Editing an antibody against a DUF3263 protein

The starting design is an antibody Fv for which the model finds no dependable resting place on its target, a DUF3263 domain-containing protein from Actinomycetes. Nothing here is measured: all structures and binding effects are computed.

Target sequence: MTSIMTTELLDFEEQWPRWSGRKDEAIRARFGVPPARYFQLLEHAIDTREALEARPILVRRLLRQRAVGGRRNAS

Starting design: VH: EVQLQQSGAELVKPGASVKLSCTASGFTITLYWIHWVKQRPEQGLEWIGRIIPVVDITKYDPKFQGKATITADTSSNTAYLQLSSLTSEDTAVYYCARLKDGAYWGQGTTLTVSS VL: DIVLTQSQKFMSTSVGDRVSVTCKASQNIYDYLAWYQQKPGQSPKALIYSATNRHSGVPDRFTGSGSGTDFTLTISNVQSEDLAEYFCQQSDSRILTFGGGTKLEIK

Predicted complex (target, then binder):
């Protein structure tokens, strides 16, 4: 069982702010998980006080994106 | 010391609305998630929803969509739960809570809906 | 919705005993499970987060174990003050859910 740190997820979102097939490939390469699992992990990470304190602008944006229909709920 | 102080017990009639309050001390609610939980003896604990005050975004269990409205006023460090169209099924104890990053629960507010 | 089943609604034990409270999730929730204690007339208190981690101030006789779908709260050397209802709660979903609770009675 591999633990992915919150900072790694947030750094990746800084590098890849928009959804794309290339982002999905990068997720698999970087984290070794399916994109669906990655976004689930990201959802958990941004729902923490630690993340919001560490990266307030990024986390606020990600929380807003999830509120209006995040990538996982695009179906 | 972290505390969540809830408003006092309410006795209301069916069909009315009520607004319960939850005031934080020892922390500011802006950077935290405030959850609301309903408790009835035979149904246990039911999560109603949460608010993320810094972005003013809420999430509700579908069972409470249309019944509950969660808001926050960061200037008064207070979260609110409004319940509409009250019925006897709404008679319960209601808790506010900070569930992640420590477990701080308010003392609970008893709501009784009776004619 | 993710259903958490606590199959034992009531358990009876004696001071000094070891008791296990179980929680089964309807789907894999990894380690996103918490345990709460609620004593009569009180608000819930957190015992365990992330399936296995004790909150600060929680006695080490409380142990969380499991992952995936099957989770256990074990209370060793049960004390009279452990008279309470114990709930599991999952946070893997955006919709949080609680188990039905297990009431622990002390003989």
């Amino acid at each position: 069982m591999t633990s992915i740190m919150t900072t790694e997820l947030l750094d990746f979102e800084e590098q890849w702010p928009r959804w794309s097939g290339r982002k999905d490939e990068a997720i698999r390469a970087r984290f070794g998980v399916p994109p669906a699992r990655y976004f689930q992990l990201l959802e958990h990470a941004i729902d923490t006080r630690e993340a919001l304190e560490a990266r307030p602008i990024l986390v606020r944006r990600l929380l807003r994106q999830r509120a209006v229909g995040g990538r996982r709920n695009a179906s | 010391e972290v505390q969540l102080q809830q408003s006092g017990a309410e006795l209301v009639k069916p069909g009315a609305s009520v607004k319960l309050s939850c005031t934080a001390s020892g922390f500011t609610i802006t950077l935290y998630w405030i959850h609301w939980v309903k408790q009835r003896p035979e149904q246990g604990l039911e999560w109603i929803g949460r608010i993320i005050p810094v972005v003013d975004i809420t999430k509700y269990d579908p069972k409470f969509q249309g019944k509950a409205t969660i808001t926050a006023d960061t200037s008064s460090n207070t979260a609110y739960l409004q319940l509409s169209s009250l019925t006897s099924e709404d008679t319960a104890v209601y808790y506010c809570a900070r569930l992640k990053d420590g477990a701080y629960w308010g003392q609970g507010t008893t709501l009784t809906v009776s004619s | 919705d993710i259903v958490l089943t606590q199959s034992q609604k009531f358990m009876s034990t004696s001071v000094g005993d070891r008791v296990s409270v179980t929680c089964k999730a309807s789907q894999n929730i990894y380690d996103y499970l918490a345990w709460y204690q609620q004593k009569p007339g009180q608000s819930p208190k957190a015992l365990i987060y992330s399936a296995t981690n004790r909150h600060s101030g929680v006695p080490d006789r409380f142990t969380g174990s499991g992952s995936g779908t099957d989770f256990t709260l074990t209370i060793s050397n049960v004390q009279s003050e452990d008279l309470a209802e114990y709930f599991c709660q999952q946070s893997d979903s955006r919709i949080l859910t609680f188990g039905g609770g297990t009431k622990l009675e002390i003989k």

Numbering runs sequentially along each chain. Residues marked heavy-chain or light-chain are the antibody's.

Problem: With the pose unsettled, heavy-chain Leu31 (CDR-H1) and Ile57 (CDR-H2) have no known partners. Do Leu31 to Asp and Ile57 to Gln together compromise recognition?

Solution: Yes, predicted recognition suffers. Both trade hydrophobic side chains for polar ones, but the pose stays uncertain and neither can be blamed alone.

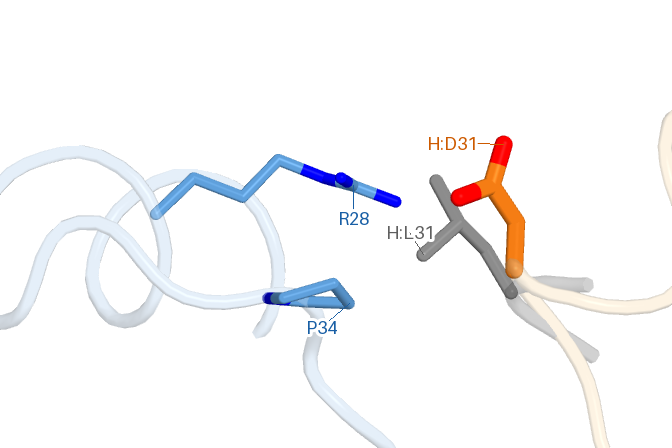
Heavy-chain Leu31 to Asp with target Arg28 and Pro34, the old binder laid onto the new pose (old side chain gray, new orange, target blue). The close-ups each come from a single predicted structure, whose polar contacts are dashed; the text counts only contacts that most of the models share.

Problem: Would heavy-chain Lys100 to Tyr, replacing a CDR-H3 charge with a ring, bind better or worse than the start?

Solution: Worse, by prediction. There are no reliable contacts to explain why.

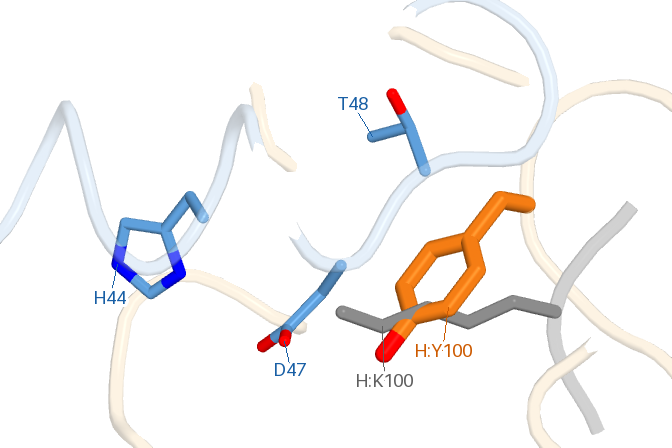
Heavy-chain Lys100 to Tyr with target His44, Asp47 and Thr48.

Problem: Keep, cut or indifferent on light-chain Tyr32 to Leu, which removes an aromatic ring from CDR-L1?

Solution: Cut; modelled binding worsens, and the placement remains doubtful.

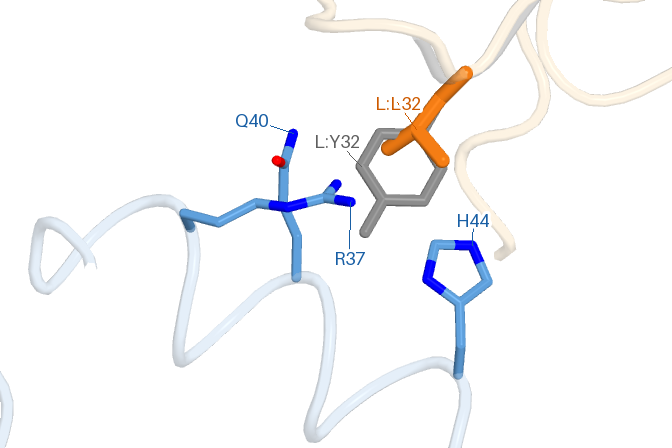
Light-chain Tyr32 to Leu with target Arg37, Gln40 and His44, the old binder laid onto the new pose.

Problem: Any benefit from light-chain Tyr32 to Phe together with Arg94 to Phe in CDR-L3?

Solution: None; the pair is a predicted liability. Shedding a hydroxyl and a positive charge this way settles no pose.

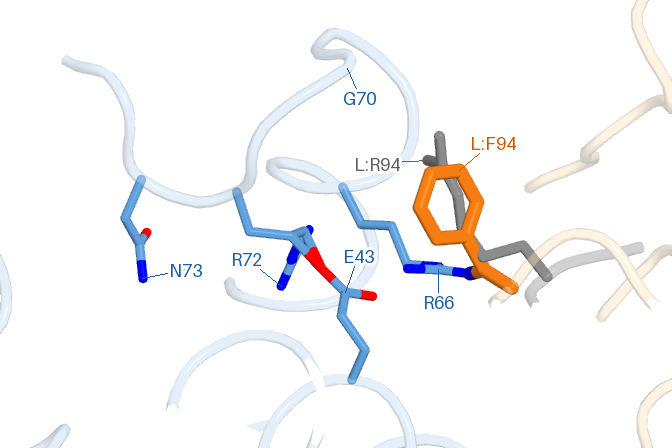
Light-chain Arg94 to Phe with target Glu43, Arg66 and Arg72.

Problem: Do heavy-chain Ile52 to Pro (CDR-H2) and light-chain Asp92 to Asn (CDR-L3) compromise recognition?

Solution: Yes, in the model. Proline constrains the backbone and asparagine removes a charge, but their effects cannot be separated.

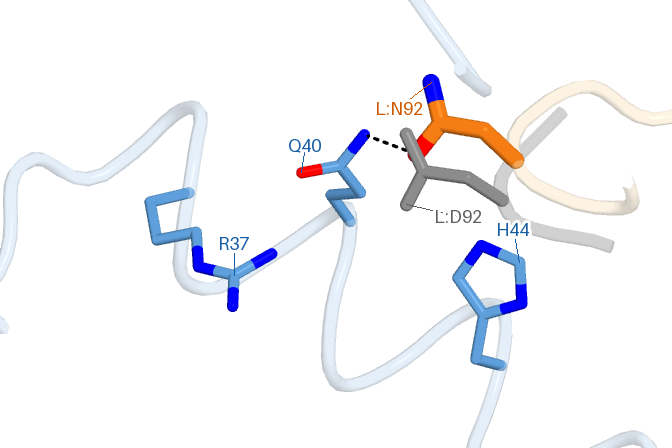
Light-chain Asp92 to Asn with target Arg37, Gln40 and His44.

Problem: Would heavy-chain Leu31 to His, putting a polar ring in CDR-H1, bind better or worse?

Solution: Worse is the prediction, again without a trustworthy pose to interpret.

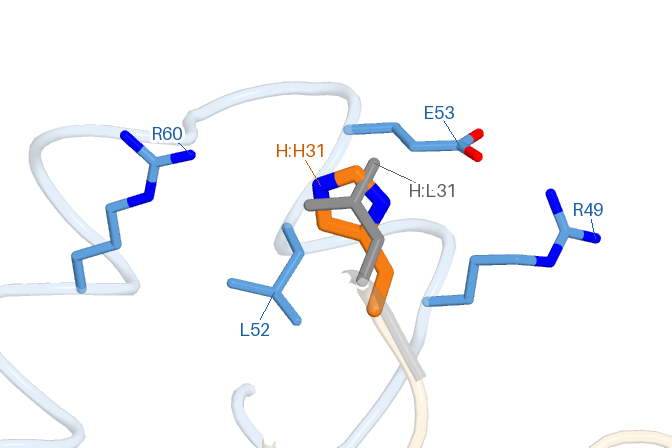
Heavy-chain Leu31 to His with target Arg49, Leu52, Glu53 and Arg60.

Problem: What is the call on heavy-chain Leu31 to His combined with light-chain Tyr32 to Trp?

Solution: Cut; computed binding falls below the start. The larger ring does not rescue the histidine mutant, and no firm pose emerges.

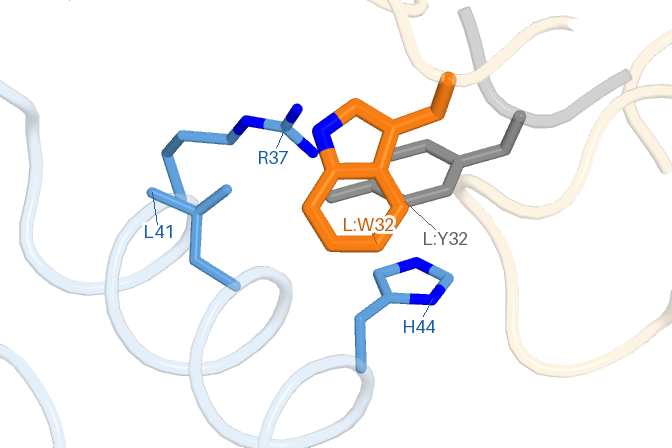
Light-chain Tyr32 to Trp with target Arg37, Leu41 and His44.

Problem: Light-chain Arg94 has no established partner. Any benefit from Arg94 to Gln alone?

Solution: Yes, a large predicted benefit, and this mutant becomes the running best. The complex now has a credible pose, with Gln94 lying against target Arg66 and hydrogen-bonding to it. The original arginine probably repelled Arg66, whereas a neutral amide can accept its hydrogen bond. The earlier phenylalanine, tried only with another edit, also removed the charge but could not offer that bond.

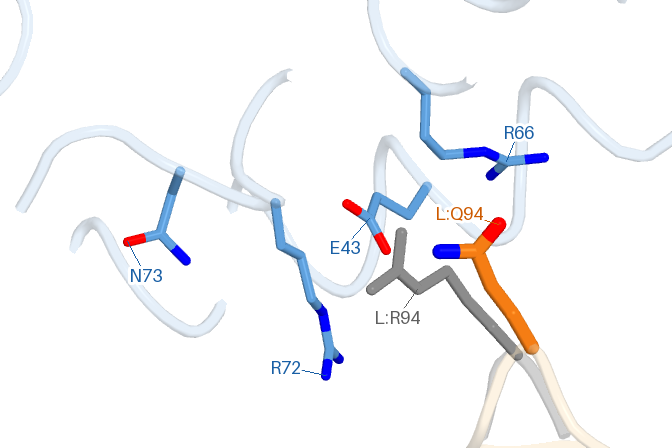
Light-chain Arg94 to Gln with target Glu43, Arg66, Arg72 and Asn73.

Problem: In CDR-H2, heavy-chain Arg50 forms a salt bridge with target Asp47 but sits near the like-charged Arg66. Heavy-chain Val55 rests against target Arg60, Leu63 and Arg64. Do Arg50 to Pro and Val55 to Tyr compromise recognition?

Solution: Yes, predicted recognition drops sharply and the pose becomes unreliable. Losing the salt bridge, distorting the backbone or crowding the valine's site could each contribute.

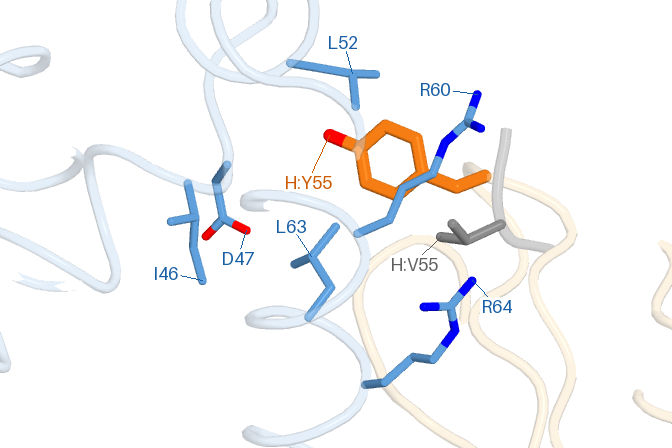
Heavy-chain Val55 to Tyr with target Arg60, Leu63 and Arg64.

Problem: With heavy-chain Val55 on that same patch, would Val55 to Gln alone bind better or worse than the running best?

Solution: Far worse, the model says, and no clear pose survives. Leucine and the hydrocarbon stems of arginines probably favor a compact nonpolar partner, which neither glutamine nor tyrosine is.

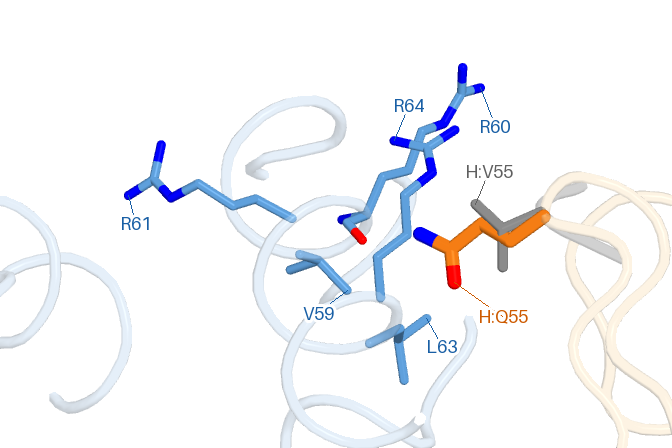
Heavy-chain Val55 to Gln with target Arg60, Leu63 and Arg64, the mutant laid onto the earlier design's pose.

Problem: Light-chain Tyr32 leans on target His44. Keep, cut or indifferent on Tyr32 to Phe?

Solution: Cut; expected binding worsens. Phenylalanine still meets His44, so the contacts do not explain the loss of performance on removing the hydroxyl.

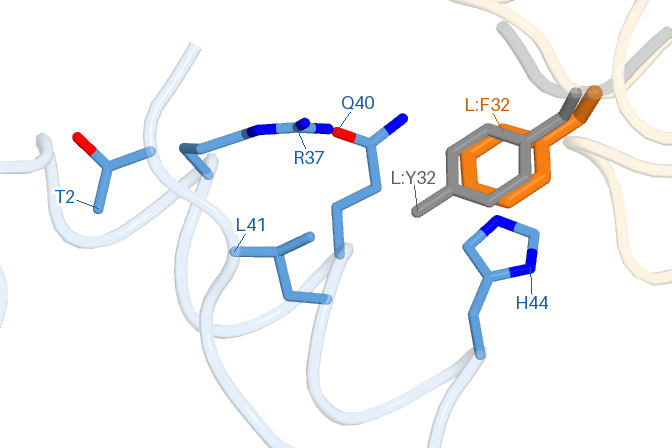
Light-chain Tyr32 to Phe with target Gln40, Leu41 and His44.

Problem: Heavy-chain Ile57 nestles against target Leu63, Arg64 and Ala67. Any benefit from Ile57 to Trp?

Solution: None; it is a severe predicted liability, and the placement turns uncertain. Tryptophan may be too bulky against this helix. Given the earlier paired glutamine edit, the site plausibly prefers a medium-sized hydrophobic residue.

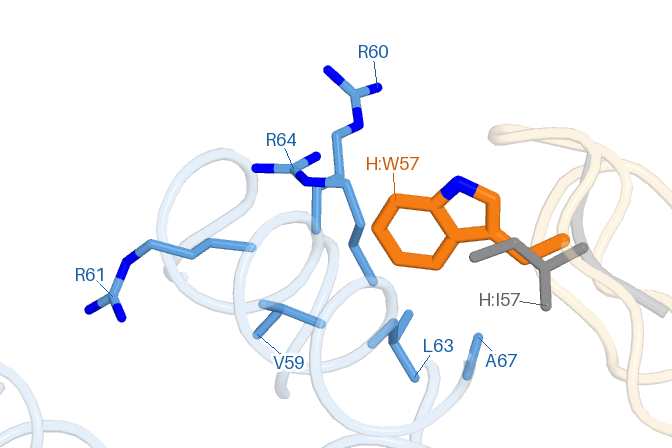
Heavy-chain Ile57 to Trp with target Leu63, Arg64 and Ala67.

Problem: Heavy-chain Val54, also in CDR-H2, touches target Arg60. Does Val54 to Tyr compromise recognition?

Solution: Yes, modelled recognition declines. Tyrosine reaches target Leu52 as well as Arg60, so added contact is no guarantee of improvement. The ring may fit awkwardly.

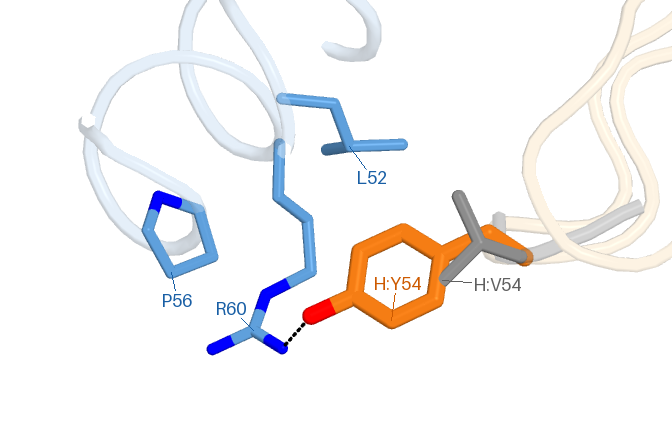
Heavy-chain Val54 to Tyr with target Leu52, Pro56 and Arg60.

Problem: Heavy-chain Gly102 in CDR-H3 makes no lasting contact with the target. Would Gly102 to Asp bind better or worse?

Solution: Better, by prediction, and the edit joins light-chain Gln94 in the running best. Asp102 forms a salt bridge with target Arg49, while heavy-chain Asp101 loses its hydrogen bond to that residue's backbone. The charge pair apparently outweighs the loss.

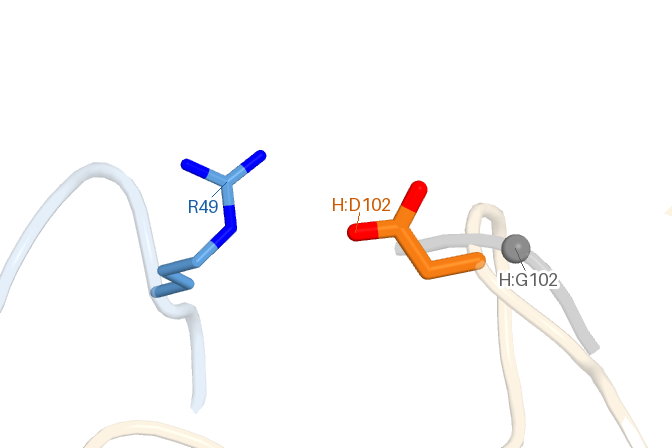
Heavy-chain Gly102 to Asp with target Arg49.

Problem: Heavy-chain Val54 now touches target Leu52 and Arg60, while heavy-chain Asp101 has no steady partner. What is the call on Val54 to Ala with Asp101 to Ala?

Solution: Keep both; computed binding improves. Ala54 only grazes target Leu52, Arg60 and Arg64, and Ala101 holds no contact. Heavy-chain Asp102 now also lies against target Arg49, although heavy-chain Tyr32 loses its hydrogen bond to that arginine. Less bulk at 54 or one less unpaired charge beside Asp102 may help, but neither edit is tested alone.

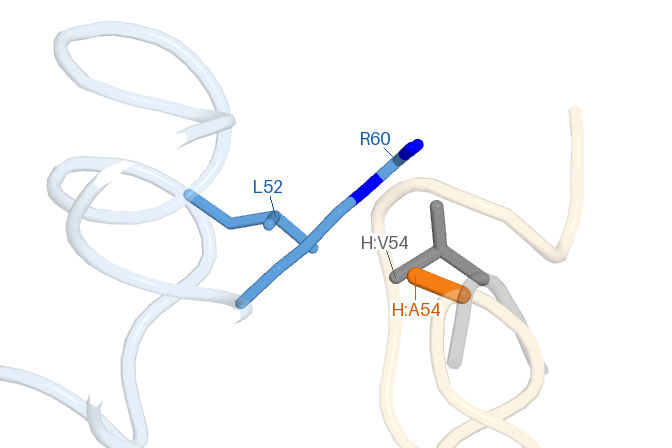
Heavy-chain Val54 to Ala with target Leu52 and Arg60.

This mutant is the overall best, carrying light-chain Gln94 and heavy-chain Ala54, Ala101 and Asp102. It has a well-defined modelled interface and is predicted to bind far better than the start.

Final design: VH: EVQLQQSGAELVKPGASVKLSCTASGFTITLYWIHWVKQRPEQGLEWIGRIIPAVDITKYDPKFQGKATITADTSSNTAYLQLSSLTSEDTAVYYCARLKADAYWGQGTTLTVSS VL: DIVLTQSQKFMSTSVGDRVSVTCKASQNIYDYLAWYQQKPGQSPKALIYSATNRHSGVPDRFTGSGSGTDFTLTISNVQSEDLAEYFCQQSDSQILTFGGGTKLEIK

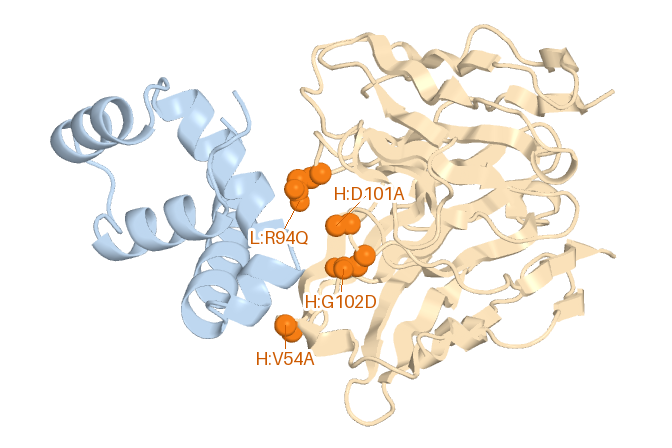
The final complex, target pale blue and binder pale orange, with side chains that differ from the start as orange spheres.

What does this largely helical, arginine-rich surface want? The predictions favor a neutral hydrogen-bonding side chain at light-chain 94, where glutamine finally engages target Asp47 and Arg66, and an acid at heavy-chain 102 for target Arg49. They favor modest hydrophobic residues against the target helix from Arg60 to Ala67, namely heavy-chain Ile52, Val55 and Ile57, with a small residue at 54.

The modelled interface also rests on heavy-chain Trp33, which hydrogen-bonds to target Asp47 and covers Thr48, Leu52 and Leu63, and on heavy-chain Leu31 against target Leu52 and Glu53. Light-chain Tyr32 and Asp92 hold target His44, while light-chain Tyr30 meets target Arg37 and Gln40.

The predictions argue against arginine at light-chain 94, replacing light-chain Tyr32, polar residues at heavy-chain 31 or 55, and large rings at heavy-chain 54 or 57.